Q: A tryptophan sits on a strand at this binding site, near a short stretch of helix. What are the two proteins?

A: The target is a DUF5376 domain-containing protein from Pasteurellaceae: MIVEFGYYDSSGKLAPRCVAKDSSDNARRAIATYILTLNDIDIVRLVLDDLKNSELTWKYIGTEAFDAFIDHNRVKLGFDLLDKCDEIDDESDHTEYLIPRKKLTYLLERWLAFIQKPIPDPDYVEIIDSEEAYK

The starting nanobody, numbered sequentially rather than by an antibody scheme, is: QVQLQESGGGLVQAGGSLRLSCAASGSTFSIRLVGWYRQAPGKEREQVAGISRGSLSNYADSVKGRFTISRDNDTVYLQMNSLKPEDTAVYYCAARVRPYYSGSDYADYWGQGTQVTVSS

A model of the two together, with the target as the first chain:
């Protein structure tokens, strides 16, 4: 998948932004939203340590708004019900999304580097392709 | 505070089924994840299943395809099918109220446990 890293204005301050290139795809939006909710540098480092630990086959790595599990070579993701609209059908509330663990690791490595940069240009954008994880 | 009460344990023959229940009370709105753990004599405690507040679930390999975790309001269930003697253990319900936390994967609140015994 392809994501865009950039910035948005949050009450007069720039904040990091992650958006899926194809926002019509729910799985891609869910993955981009998970990355966006990891906005604490120390927490991103800890999640990366777990993702890179090849002996760790199971761990909850959810954020305030988003649930995630390490499951061997994949990560399962889902929206927390408290962040969903009350009009959503209860049966659709159980949708899970999958990403290869290696791709998420790559995206988060690039995200960590991005959120640590001093940023002079509010229009700066990076385009990240998760397929580069296999290079 | 959160209180957890397990029920549904017992004795069953190999190949049989049991359904465990975990009733949560107290500040249940704050629960992010409910897990089922088990501990057999002489073994370390292991998590066998977990379900999030958004109903995202995951399973240990040893129980995938045989166990199903589900949730109905403040009660979490573990349906255990095709039981094997190696599933014999005390089963604990546990709740996490914090999001991702560094260190060991653990829970904030624990039930007292319920015995499951699977005979040959």
């Amino acid at each position: 998948m392809i994501v865009e890293f950039g910035y948005y204005d949050s009450s007069g301050k720039l904040a990091p932004r992650c958006v899926a290139k194809d926002s019509s795809d729910n799985a891609r939006r869910a993955i981009a939203t998970y990355i966006l909710t990891l906005n604490d540098i120390d927490i991103v480092r800890l999640v990366l340590d777990d993702l890179k630990n090849s002996e760790l086959t199971w761990k909850y790595i959810g954020t305030e708004a988003f649930d995630a599990f390490i499951d061997h070579n994949r990560v399962k993701l889902g929206f927390d019900l408290l962040d969903k609209c009350d009009e959503i059908d209860d049966e659709s509330d159980h949708t899970e999304y999958l990403i290869p663990r290696k791709k998420l690791t790559y995206l988060l490595e690039r995200w960590l580097a991005f959120i640590q940069k001093p940023i002079p240009d509010p229009d700066y954008v990076e385009i990240i392709d998760s397929e580069e994880a296999y290079k | 505070q959160v209180q957890l009460q397990e029920s549904g344990g017992g004795l069953v023959q190999a190949g049989g089924s049991l359904r465990l229940s975990c009733a949560a009370s107290g500040s249940t709105f704050s629960i992010r994840l409910v897990g089922w753990y088990r501990q057999a004599p002489g073994k370390e405690r292991e998590q066998v299943a977990g379900i999030s507040r958004g109903s995202l679930s995951n399973y240990a390999d040893s129980v995938k395809g045989r166990f199903t975790i589900s949730r109905d309001n403040d009660t979490v269930y573990l349906q255990m099918n095709s039981l094997k003697p190696e599933d014999t253990a005390v089963y604990y319900c546990a709740a996490r109220v914090r999001p991702y936390y560094s260190g060991s994967d653990y829970a904030d609140y624990w039930g007292q446990g319920t015995q499951v015994t699977v005979s040959s």

All structures and binding effects here are computed, not measured.

Q: The start is the first reference. What do S55H, Y59W and S102Y do to it?

A: Predicted affinity falls. In CDR3, Tyr102 reaches target Ile43, Leu46, Val47, Ile61 and Asp50, but binder Gly103 loses its backbone hydrogen bond to target Lys59. In CDR2, His55 rests against target His94, while Trp59 makes little contact. The added contacts do not explain the decline.

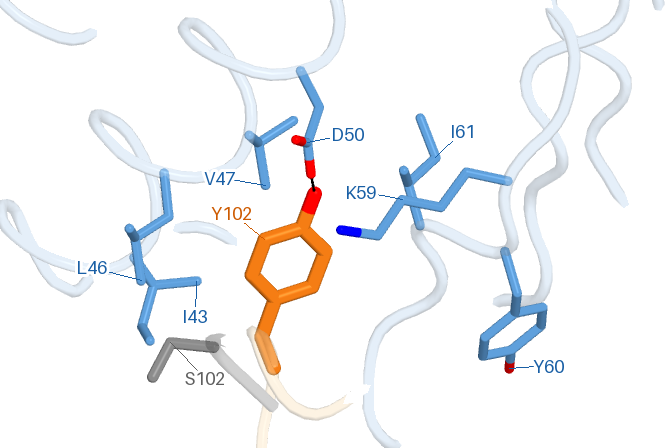
S102Y near target Ile43, Leu46, Val47 and Asp50, with the old side chain gray, the new one orange and target residues blue. Here and below, any dashes link polar atoms that lie close in one sampled model; the text follows the consensus of the predictions, so the two can differ.

Q: What about G54N with N58K, in CDR2?

A: Predicted affinity falls sharply, and no reliable pose emerges. Binder Asn58 normally lies against target Trp58 and Phe69 and hydrogen-bonds to target Lys76, which a lysine might repel. Replacing Gly54 could also crowd the loop.

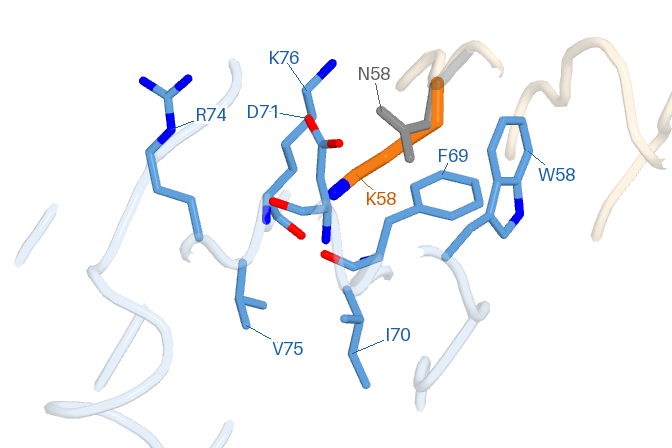
N58K overlaid on the earlier pose, near target Trp58, Phe69, Asp71 and Lys76.

Q: And S55Y with S102T?

A: Predicted affinity holds about level. Tyr55 leans on target His94, which serine only grazes, and Thr102 finds no stable partner. This design is not kept.

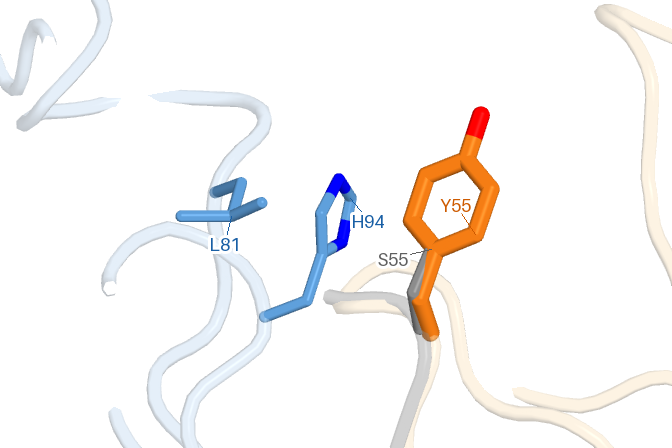
S55Y beside target Leu81 and His94.

Q: How do S57Y and Y100D fare?

A: They make predicted affinity fall. Binder Tyr100 covers target Leu46, Val47 and Ile61 and hydrogen-bonds to Asp50. Aspartate keeps none of this, plausibly being ill suited to a greasy patch beside another acid. Tyr57 preserves the serine's backbone bond to target Lys76.

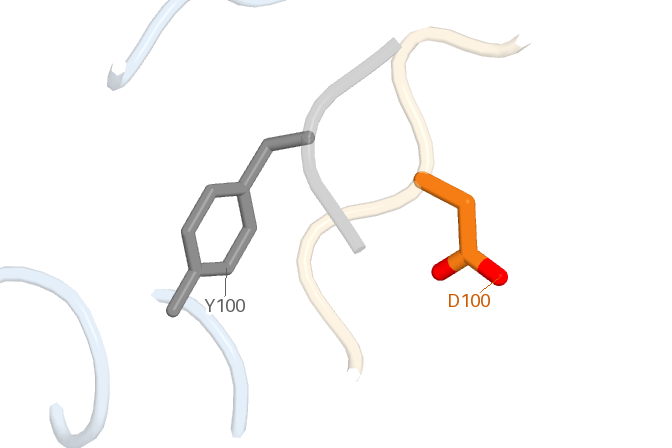
Y100D, with no target residue close enough to be drawn.

Q: What happens with Y100M and D105R?

A: Predicted affinity falls here too. Met100 is hydrophobic but has no hydroxyl, and retains only the contact with target Ile61. Arg105 gives up the aspartate's contact with target Lys59, perhaps through charge repulsion.

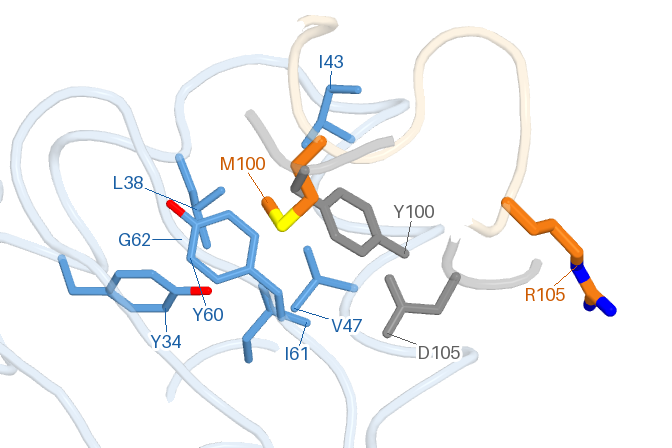
Y100M and D105R, with target residues including Ile43, Val47, Tyr60 and Ile61.

Q: Suppose the edits are R53G and R96S?

A: The result is a fall in predicted affinity. CDR2 loses Arg53's salt bridge to target Asp80 and its contact with Leu82, while CDR3 loses Arg96's contact with target Tyr60. Binder Arg32 also parts from target Asp67, so weaker charge pairing may be responsible.

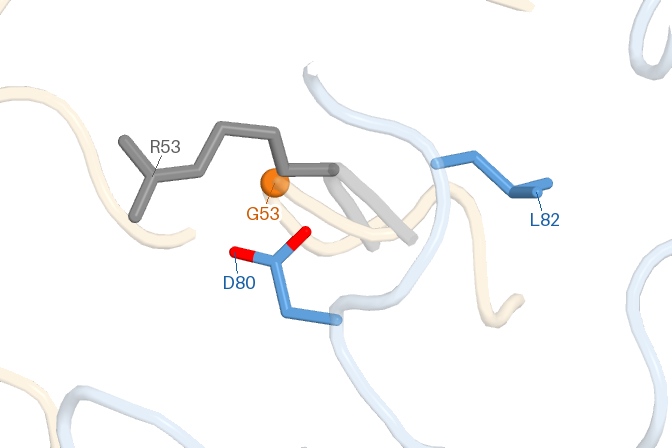
R53G beside target Asp80 and Leu82.

Q: And R53S with L56S?

A: Predicted affinity falls steeply, with no trustworthy pose. Besides removing the Arg53 salt bridge, this strips away binder Leu56, which nestles against target Phe69, Lys76 and Leu77. Serine is probably too small and polar to replace it.

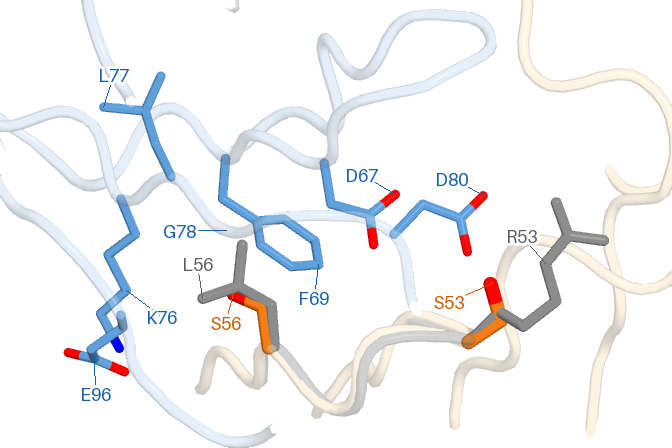
L56S and R53S overlaid on the earlier pose, near target Phe69, Leu77 and Asp80.

Q: What about R53K and S55T?

A: With these, predicted affinity falls. Lys53 keeps the charge but only brushes target Asp80, suggesting that arginine's reach and broad charged tip matter. Thr55 has no lasting contact, and binder Arg32 again loses target Asp67.

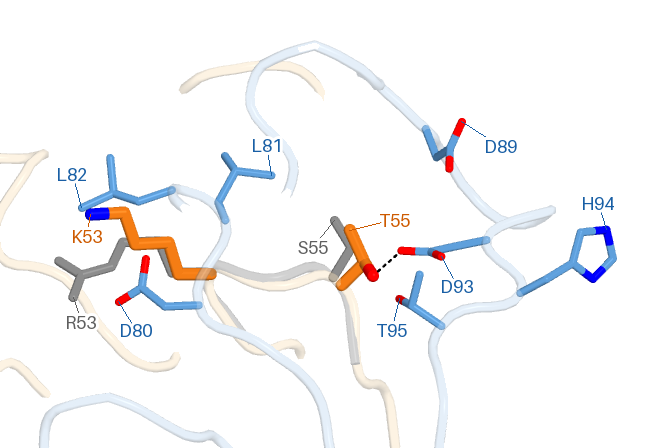
R53K and S55T near target Asp80, Leu82 and His94.

Q: What comes of R96H and P99G?

A: Predicted affinity barely moves, so the reference stays. His96 leaves target Tyr60, and Gly99 loses proline's close fit against target Thr63. A new backbone bond from binder Gly54 to target Asp67 may compensate.

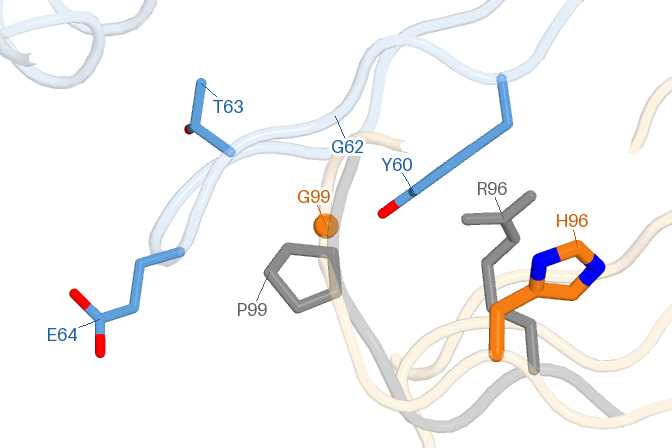
P99G and R96H near target Tyr60, Gly62, Thr63 and Glu64.

Q: And P99G with G103D and S104N?

A: Predicted affinity rises, and all three edits enter the reference. Unlike the serine, Asn104 hydrogen-bonds to the backbone of target Trp58 and lies against Lys59. Binder Tyr100 also gains a bond to that lysine, although Asp103 loses glycine's. Gly99 makes little contact. Asn104 is a plausible contributor, but its effect is not isolated.

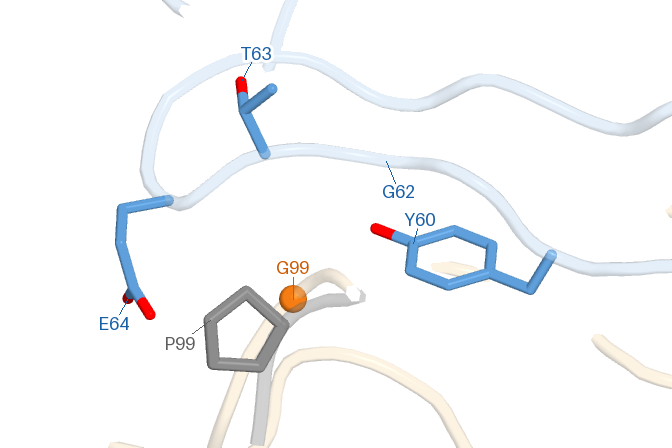
P99G beside target Tyr60, Gly62, Thr63 and Glu64.

Q: What do G50R and L56F do to that reference?

A: There is a large fall in predicted affinity. Arg50 presses on target Trp58, and Phe56 keeps target Phe69 and Leu77 but loses Asp67, Ala68 and Lys76. Binder Gly54 and Asn58 lose hydrogen bonds, suggesting that the extra bulk unseats CDR2.

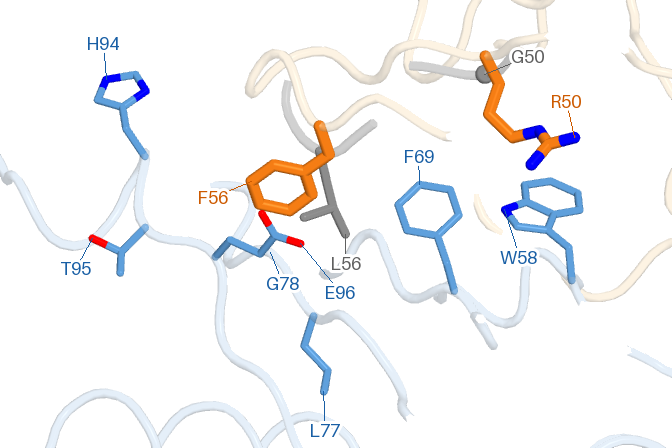
L56F and G50R near target Trp58, Phe69, Leu77 and Glu96.

Q: How about S52R and N104S?

A: Predicted affinity falls heavily, leaving no dependable pose. Binder Ser52 hydrogen-bonds to target Asp67 at close range, where arginine may not fit despite its complementary charge. N104S removes the asparagine that bonds to target Trp58, but earlier designs dock with serine there, making Arg52 the likelier cause.

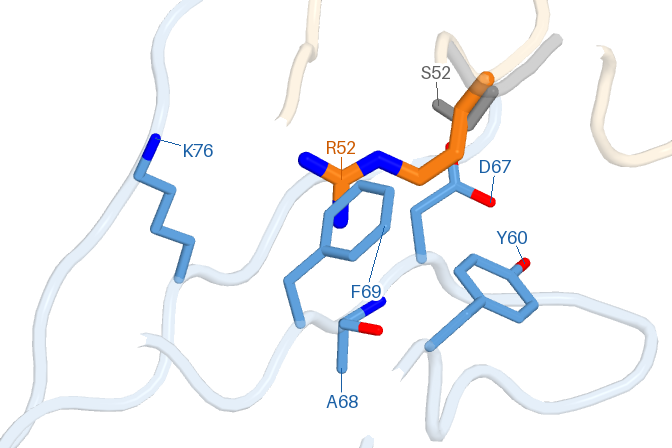
S52R overlaid on the earlier pose, near target Tyr60, Asp67 and Phe69.

Q: What follows from R32F, G99I and S102E?

A: Predicted affinity falls a long way, and the pose shifts. In CDR1, Phe32 meets target Tyr60 but cannot make arginine's hydrogen bonds to the backbone of target Thr63 and Glu64. Ile99 and Glu102 find no stable partners, and binder Tyr100 leaves target Ile43, Leu46 and Val47.

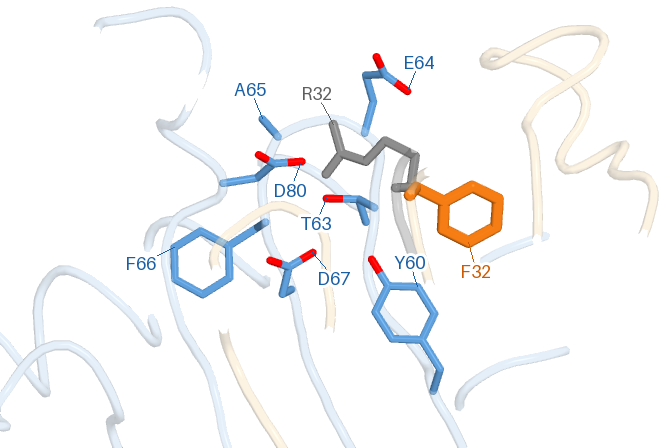
R32F near target Tyr60, Thr63, Glu64 and Asp67.

Q: And R32L with Y100R?

A: Predicted affinity is essentially unchanged, and the reference stays. Leu32 loses arginine's hydrogen bonds, and Arg100 holds none of tyrosine's contacts. However, binder Tyr101 takes over target Leu46, Val47 and Asp50. The patch may simply need a well-placed tyrosine. In the earlier designs lacking Tyr100, its neighbor fills in less completely.

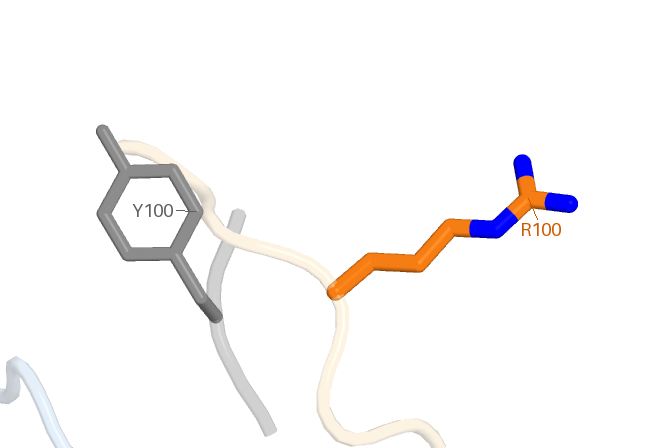
Y100R, with no target residue near enough to appear.

Q: What is the effect of G99P and S102P?

A: Predicted affinity rises, making this the reference. The restored Pro99 fits against target Thr63 and Glu64 and takes over Tyr100's backbone bond to target Gly62. Pro102 keeps serine's backbone bond to target Lys59. The prolines may stiffen CDR3 in a suitable shape.

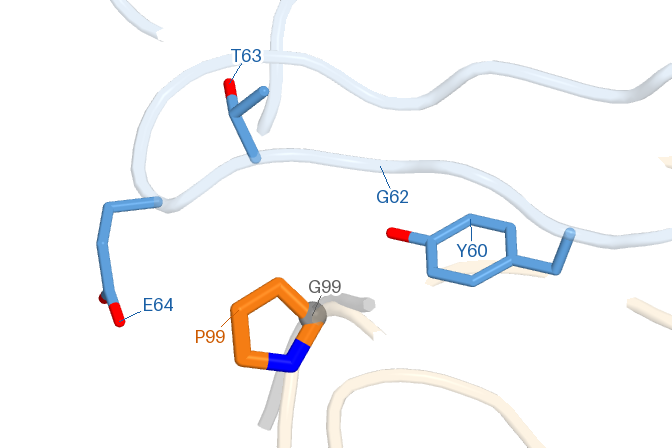
G99P beside target Tyr60, Gly62, Thr63 and Glu64.

Q: And L33Y with R96N?

A: A rise in predicted affinity carries both forward. In CDR1, Tyr33 touches target Tyr60 and Phe69 as leucine does, but its ring may suit these aromatics better. Asn96 has no stable contact, replacing an arginine that by now only skims target Tyr60. The contacts alone do not settle which edit helps.

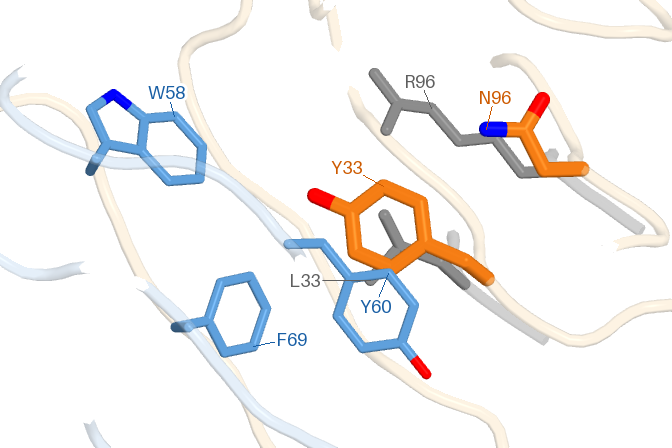
L33Y and R96N near target Trp58, Tyr60 and Phe69.

Q: Which design is best overall?

A: That last one, with predicted affinity far above the start and a confidently modelled interface. Its net edits are L33Y, R96N, S102P, G103D and S104N: QVQLQESGGGLVQAGGSLRLSCAASGSTFSIRYVGWYRQAPGKEREQVAGISRGSLSNYADSVKGRFTISRDNDTVYLQMNSLKPEDTAVYYCAANVRPYYPDNDYADYWGQGTQVTVSS

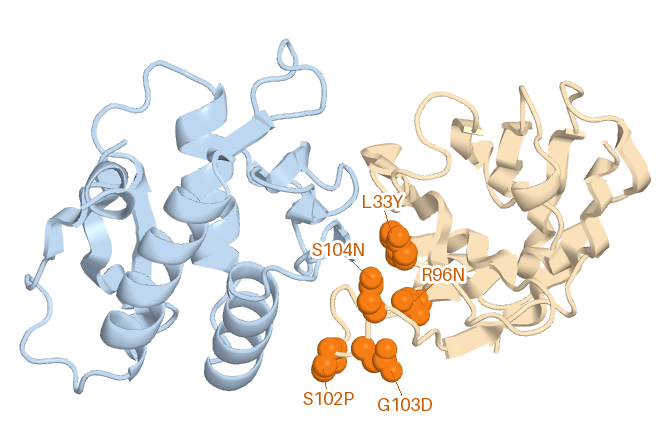
The final complex, with the target pale blue, the binder pale orange and side chains differing from the start as orange spheres.

Q: What does this target want from a binder?

A: The predictions favor covering two surfaces. On the target's strands, binder Tyr33, Leu56 and Asn58 gather around Phe69, with small Ser52 bonding to target Asp67 and Arg53 pairing with target Asp80. On the helix, a CDR3 tyrosine, normally Tyr100, covers target Leu46 and Val47 and bonds to Asp50. Between them, binder Pro99, Pro102 and Asn104 follow the target from Trp58 to Thr63.

The predictions disfavor designs that put bulk at binder positions 50, 52 or 54, replace Arg53, Leu56 or Asn58, or leave the helix without a tyrosine. Because the edits come in groups, each single-residue preference remains an inference.